Biochemist: The target is coenzyme PQQ synthesis protein D (PqqD) from Intrasporangiaceae: MKVQRWEATDELLRDGEAAILIRGNVVRLTELSTVIYLLTDRAIDVRDLADQLESRFGVPTDDSTLRKTNDAVAELIRYGILRRA

The starting nanobody, numbered sequentially, is: QVQLVESGGGLVQPGGSLRLSCAASGFSSWISFMAWFRQAPGKEREGVSWLGTSSGSTTYVDSVKDRFTISRHNANNTVYLQMNMLKPEDTAIYYCAAAWAVVLIYSDDSVDYWGQGTQVTVSS

Predicted structure:
């Protein structure tokens, strides 16, 4: 599955965390989801995304990297930040 | 596995100070923030202070601002809450908390890991 971010109305990046203005709402991203946001400027396969997250953040303590990446992507789709591409 | 163990609670007089510690084990860079929550008798659990694990940013509820300080020592994976100018209304069980998250929403519904709590009692 490939994912890509929606184009935001505005972005503010500070100290590794982004605030995104999208559809009239401000959404504050964590460092993890900020990296996802930056990596999804173009469509990316979720398996490749998981590999890049593991390189940056290591393996999640209580889950596989791929499963946790899928969970993060699903939440970001629910917030209107990402879409299936 | 993330485990959180609080210590440093106790009985203290009004105006006094305490420092709570939270020893974290199994800590991963996927954790987005750590926090202190408290629950007073007969009340719902409420957030007190939050620390972004990457940015180091701190947030406090207004009732503790300028009296409490959250901090972390990276070498020990320990989070602290320095509590100064303590008042009787600060009496509560204090919980260490940690969460991974995709958006920053500071509520107890977003917490993934809780400690067992440590009692703080402020009384004459």
């Amino acid at each position: 599955m490939k994912v890509q971010r929606w184009e935001a109305t505005d972005e503010l990046l500070r100290d590794g965390e982004a605030a995104i203005l999208i559809r009239g709402n401000v959404v504050r991203l964590t460092e993890l989801s900020t990296v996802i946001y930056l990596l999804t400027d173009r469509a990316i396969d979720v398996r490749d995304l998981a590999d890049q997250l593991e390189s940056r953040f290591g393996v999640p303590t209580d889950d596989s990297t791929l499963r946790k990446t899928n969970d993060a992507v699903a939440e970001l789709i629910r917030y209107g930040i990402l879409r299936r591409a | 596995q993330v485990q959180l163990v609080e210590s440093g609670g106790g009985l203290v007089q009004p105006g006094g100070s305490l420092r709570l510690s939270c020893a974290a084990s199994g800590f991963s860079s996927w954790i987005s923030f750590m926090a202190w929550f408290r629950q007073a008798p007969g009340k719902e659990r409420e957030g007190v202070s939050w620390l972004g694990t990457s940015s180091g940013s701190t947030t406090y509820v207004d009732s503790v601002k300028d009296r409490f300080t959250i901090s972390r020592h990276n070498a020990n994976n320990t989070v602290y809450l320095q509590m100064n100018m303590l008042k009787p209304e600060d009496t509560a069980i204090y919980y260490c908390a940690a969460a991974w998250a995709v958006v920053l929403i500071y509520s107890d519904d977003s917490v993934d890991y809780w400690g067992q709590g440590t009692q703080v009692t402020v009384s004459s």

Structural biologist: Every structure and outcome here is a model's prediction, plausible but never measured.

Biochemist: Does S32G gain or lose affinity compared with the starting reference?

Structural biologist: Neither; predicted affinity is about the same, so the reference stays. The binder's Ser32, in CDR1, rests against target Thr30, which glycine only grazes. Small gains and losses elsewhere may cancel out.

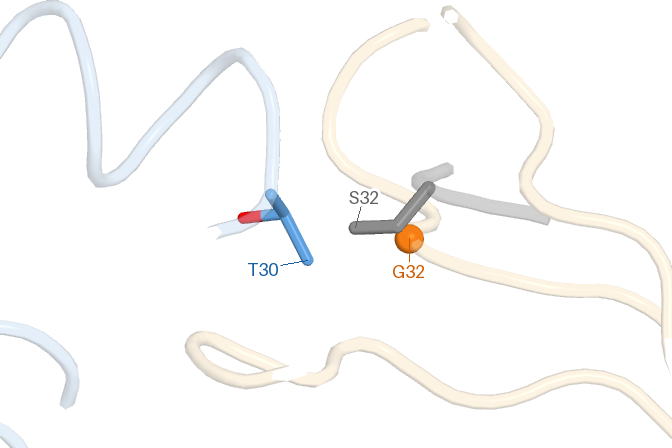
S32G beside target Thr30, with the old side chain gray, the new one orange and target residues blue. Dashes in these pictures mark polar contacts in a single prediction; the description keeps to bonds found in a majority of the models.

Biochemist: Would you keep or drop F27L, G52K and L104E?

Structural biologist: Keep them; predicted binding improves, making this the reference. In CDR2, Lys52 forms a salt bridge with target Glu17, where glycine had no steady contact. In CDR3, Glu104 retains leucine's backbone hydrogen bond to target Arg28, but loses the packing on Leu29 and Thr30 and brings a like charge near Glu17. Binder position 27 still just brushes target Thr61. The salt bridge is a plausible cause, but the swaps come together.

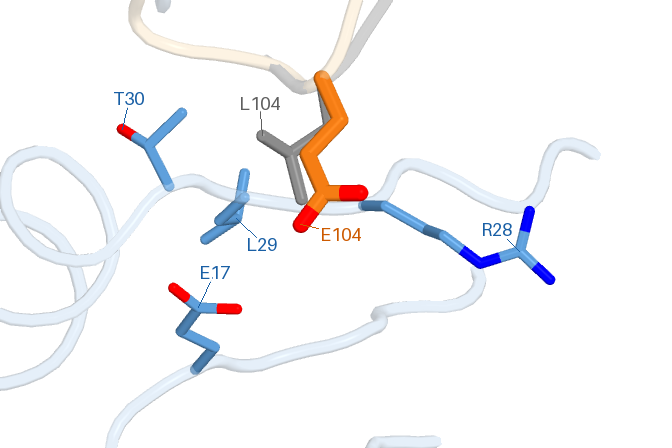
L104E with target Glu17, Arg28, Leu29 and Thr30.

Biochemist: Should F33W, A101S and V102I go forward?

Structural biologist: No; they are predicted to undermine binding. The binder's Trp33 loses phenylalanine's faint touch on target Thr30, while Ser101 keeps alanine's backbone hydrogen bond there. Like valine, the binder's Ile102 sits against target Ser33, Ala72, Glu75, Leu76 and Tyr79. Such similar contacts leave the loss unexplained.

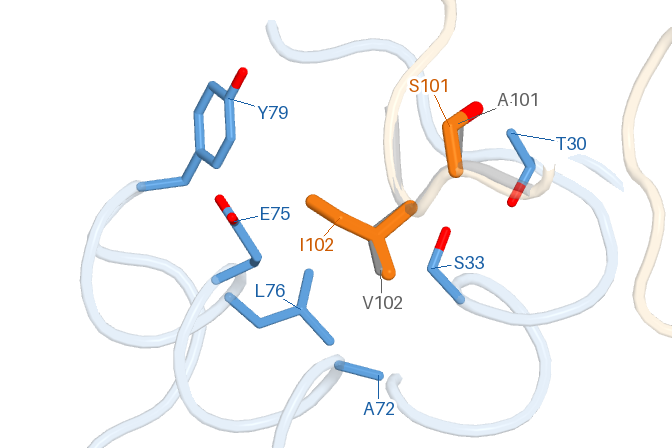
V102I and A101S with target Thr30, Ser33, Ala72, Glu75, Leu76 and Tyr79.

Biochemist: Tell me if S29N, M34L and A101S compromise binding.

Structural biologist: They don't; they strengthen it in the model, and this becomes the reference. The binder's Asn29 leans on target Phe57 as serine did, position 34 has no steady contact either way, and Ser101 still bonds to target Thr30. The contacts don't account for the gain, though A101S alone now seems an unlikely cause of the previous loss.

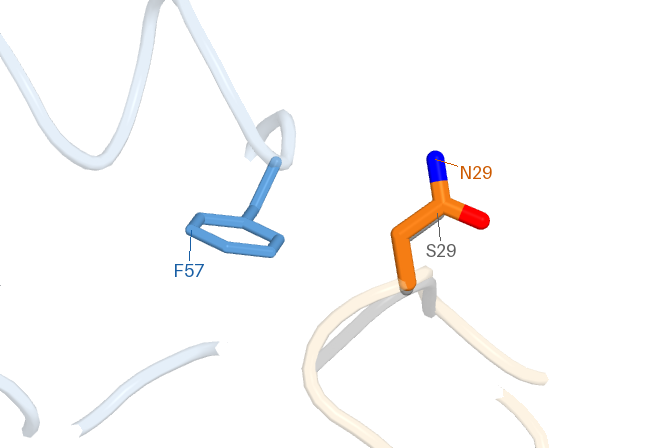
S29N beside target Phe57.

Biochemist: Where do N29S, I105T and S110D leave affinity?

Structural biologist: Predicted affinity is roughly conserved, and the reference stands. The binder's Ser29 covers target Phe57 just as asparagine does. In CDR3, Thr105 gives up isoleucine's slight contact with target Tyr79, and position 110 has no steady partner before or after. These positions seem tolerant, unless their effects cancel.

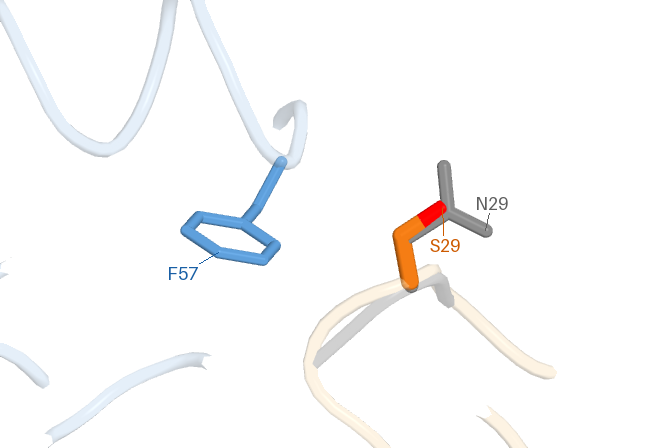
N29S beside target Phe57.

Biochemist: Keep or drop S32G, S101R and I105L?

Structural biologist: Drop them; predicted binding suffers badly. The model can't place this binder reliably, so there are no new contacts to read. S32G was harmless earlier, and I105L is a mild change at the margin. I suspect Arg101, a long, charged side chain where small residues bring the backbone against target Thr30.

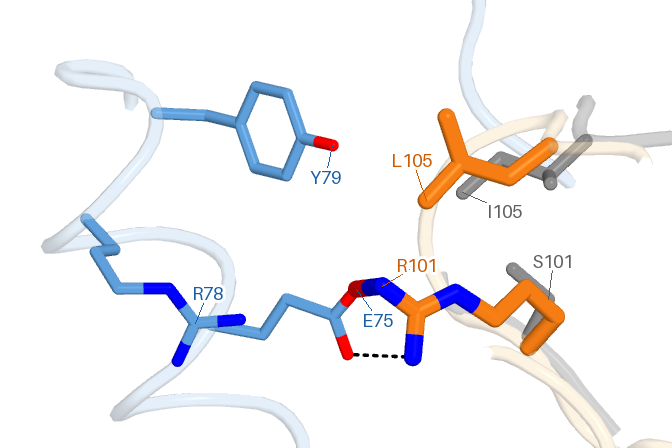
S101R and I105L with target Glu75, Arg78 and Tyr79.

Biochemist: Should we carry S32D, S101A and Y113F forward?

Structural biologist: No; they are expected to weaken binding sharply. The binder's Asp32 still meets target Thr30, but puts a negative charge near Glu17. Ala101 preserves its backbone bond, while Phe113 loses tyrosine's light touch on target Thr61, and binder Ser28 loses its bond there. Repulsion may contribute, particularly since glycine at 32 was tolerated.

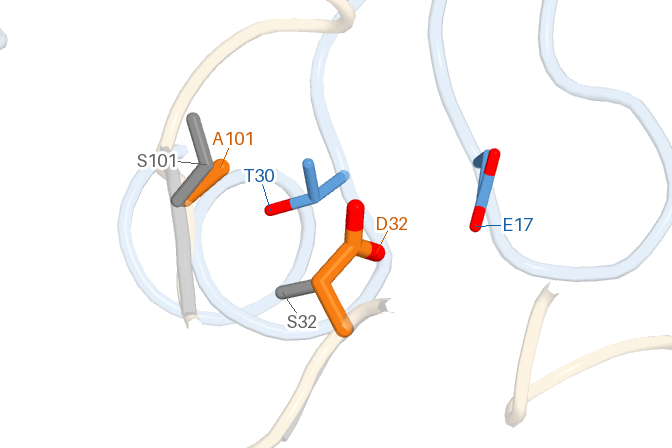
S32D and S101A with target Glu17 and Thr30.

Biochemist: Does A99Y compromise binding?

Structural biologist: No, it is predicted to strengthen it, giving a new reference. This lone CDR3 swap earns the credit, yet neither alanine nor tyrosine steadily touches the target. Binder Phe33 and Val103 even lose their packing on target Thr30 and Val27, respectively. The ring might brace the loop, but the contacts offer no explanation.

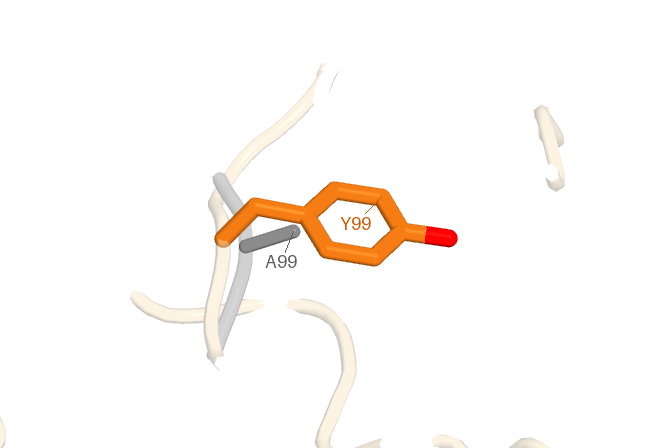
A99Y, with no target residue close enough to be drawn.

Biochemist: Do L27P, S28E and S54Q gain or lose affinity?

Structural biologist: They lose predicted affinity. The binder's Ser28 nestles against target Pro60 and Thr61 and bonds to the latter; glutamate hardly reaches Thr61. Pro27 gains a backbone bond there, but Gly26 loses one, and Asn29 shifts from target Phe57 toward Gly58 and Val59. Binder Gln54 also lacks serine's hydrogen bond to target Glu17. Either the rearranged CDR1 or that missing bond could be responsible.

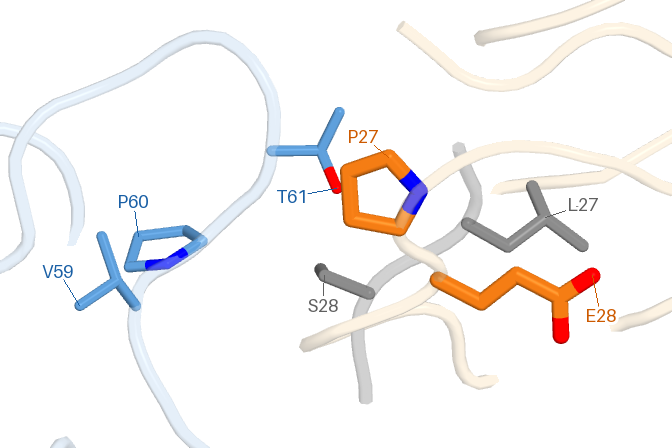
S28E and L27P with target Val59, Pro60 and Thr61.

Biochemist: Would you keep S28N, K52S and E104D?

Structural biologist: I'd drop them; modelled binding falls steeply. The binder's Asn28 bonds to target Thr61 but leaves Pro60. Ser52 cannot make lysine's salt bridge to target Glu17, and Asp104, though still paired with the backbone of target Arg28, lies near Glu17. Removing a positive charge while holding a negative one nearby probably hurts, consistent with the earlier gain involving Lys52.

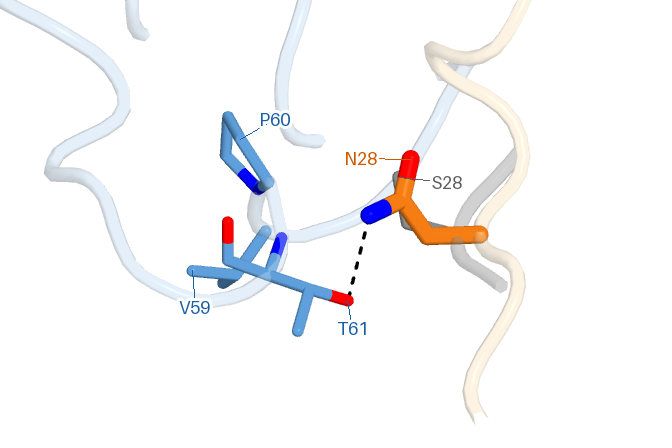
S28N with target Val59, Pro60 and Thr61.

Biochemist: Should G26S, E104Y and Y113R advance?

Structural biologist: No; the prediction is much weaker binding. The binder's Tyr104 keeps the backbone bond to target Arg28, and adds a hydrogen bond to Glu17 and packing on Leu29 and Thr30. Ser26 bonds to target Thr61, but binder Val2 loses its packing there, Ser28 its backbone bond, and position 113 its faint touch. Disturbance around Thr61 may outweigh the additions; more contacts need not mean a better design.

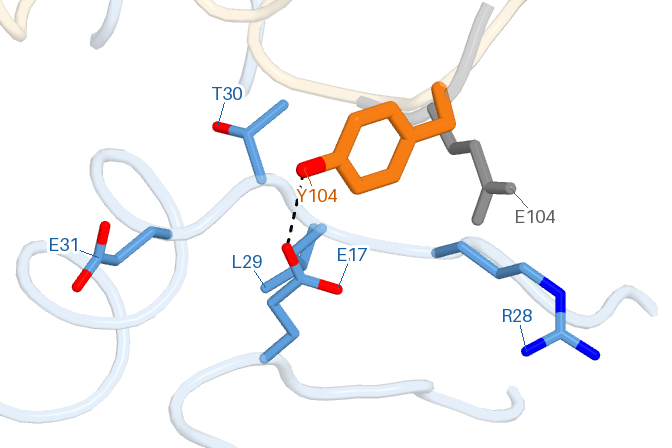
E104Y with target Glu17, Arg28, Leu29, Thr30 and Glu31.

Biochemist: Tell me whether S54R, V102T and Y113H compromise binding.

Structural biologist: Yes, predicted binding is compromised. The binder's Arg54 trades serine's bond to target Glu17 for a salt bridge with Glu31, and His113 no longer brushes target Thr61. Binder Thr102 gains a hydrogen bond to target Glu75 but loses valine's packing on Ser33 and Tyr79. A hydroxyl may suit that largely nonpolar pocket poorly, though no swap is isolated.

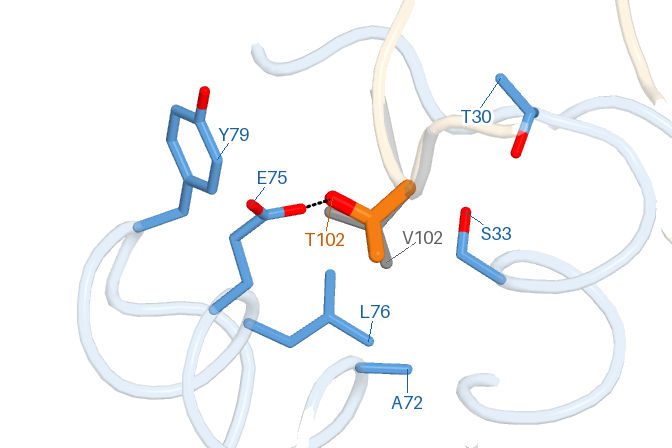
V102T with target Thr30, Ser33, Ala72, Glu75, Leu76 and Tyr79.

Biochemist: What happens to affinity with N29W, V102T and V103S?

Structural biologist: Predicted affinity drops heavily, and no dependable binding arrangement emerges. In the reference, both binder valines lie against target Tyr79, so making both polar probably weakens that patch. Tryptophan at 29 could also crowd target Phe57.

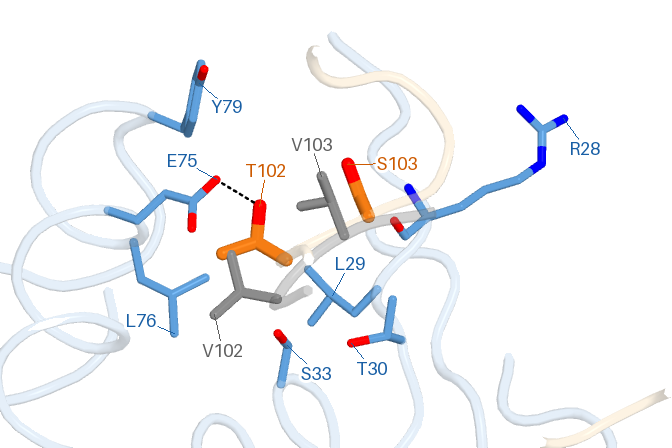
V102T and V103S with target Arg28, Leu29, Thr30, Ser33, Glu75, Leu76 and Tyr79.

Biochemist: Keep or drop W30F, Y99R and W100F?

Structural biologist: Drop them; expected binding is far poorer, and the binder's position is uncertain. Its Trp30 normally fills a pocket of target Leu32, Leu53, Phe57, Pro60, Thr65 and Lys68, and bonds to the Gly58 backbone. Its Trp100 covers target Lys68, Asp71 and Ala72. Phenylalanine is smaller and has no ring NH to donate a hydrogen bond. The helpful Tyr99 goes too, so blame can't be divided.

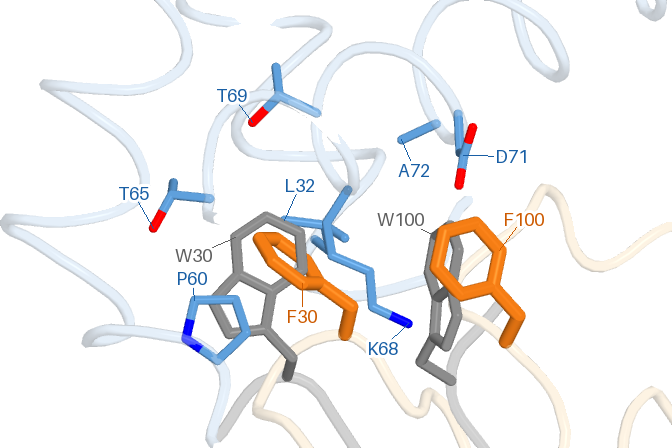
W30F and W100F with target Leu32, Pro60, Thr65, Lys68, Thr69, Asp71 and Ala72.

Biochemist: Should L27F, V103G and Y113S go forward?

Structural biologist: No; they seem to undermine predicted binding severely. The binder's Gly103 has no side chain to lay on target Tyr79, and Trp100 shifts from target Lys68 toward Thr30 and Leu32. Binder positions 27 and 113 lose their faint contacts, and Gly26 its bond to target Thr61. Glycine may loosen CDR3, though all three swaps could matter.

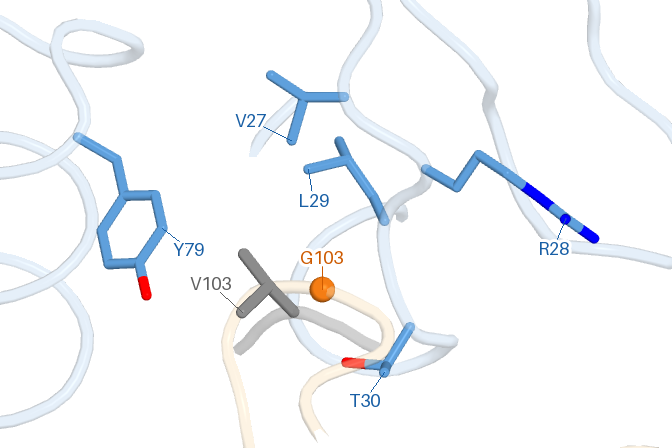
V103G with target Val27, Arg28, Leu29, Thr30 and Tyr79.

Biochemist: Is binding compromised by S28K, S54T and S101F?

Structural biologist: Yes, greatly, in the prediction, and no trustworthy complex forms. The three binder serines normally bond to target Thr61, Glu17 and Thr30, respectively. Phenylalanine at 101 echoes the earlier arginine, suggesting limited room there, although lysine at 28 is also suspect.

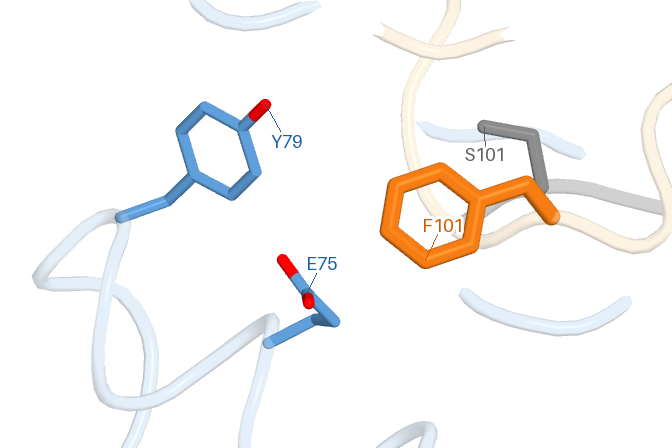
S101F with target Glu75 and Tyr79.

Biochemist: Do S28I, W30Y and V102Y gain or lose affinity?

Structural biologist: They lose a great deal of predicted affinity, with no placement I can interpret. Binder Tyr102 is probably too large for valine's pocket beside target Ala72 and Leu76. Tyr30 may fill tryptophan's pocket poorly, and Ile28 may not fit against target Thr61.

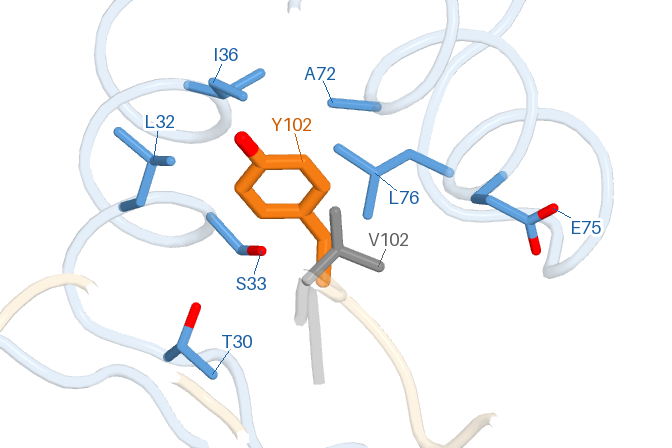
V102Y with target Thr30, Leu32, Ser33, Ile36, Ala72, Glu75 and Leu76.

Biochemist: Which design is best overall?

Structural biologist: The reference carrying F27L, S29N, M34L, G52K, A99Y, A101S and L104E. It has a confidently modelled interface and is predicted to bind far better than the start.

Its sequence is: QVQLVESGGGLVQPGGSLRLSCAASGLSNWISFLAWFRQAPGKEREGVSWLKTSSGSTTYVDSVKDRFTISRHNANNTVYLQMNMLKPEDTAIYYCAAYWSVVEIYSDDSVDYWGQGTQVTVSS

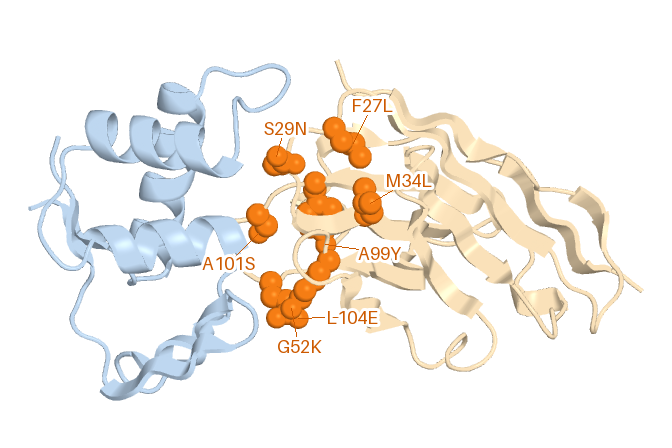
The final complex, target pale blue and binder pale orange, with side chains that differ from the start as orange spheres.

Biochemist: So what does this target want from a binder?

Structural biologist: The predictions favor tryptophan at binder position 30 in the pocket by target Phe57, another at 100 over target Lys68 and Ala72, and compact, nonpolar valines at 102 and 103 against target Tyr79. Binder residues 101, 102 and 104 make backbone bonds to target Thr30 and Arg28, with position 101 best kept small. Binder Gly26 and Ser28 hold target Thr61, while Lys52 and Ser54 complement target Glu17. Tyrosine at 99 helps, apparently indirectly.

Most swaps come in groups, so the warnings are inferences. The predictions disfavor extra negative charge near target Glu17, smaller rings replacing the tryptophans, bulk at 101 or 102, and polar residues replacing the valines. Every variant replacing the binder's Ser28 or Tyr113 also fares worse, so both are best left alone.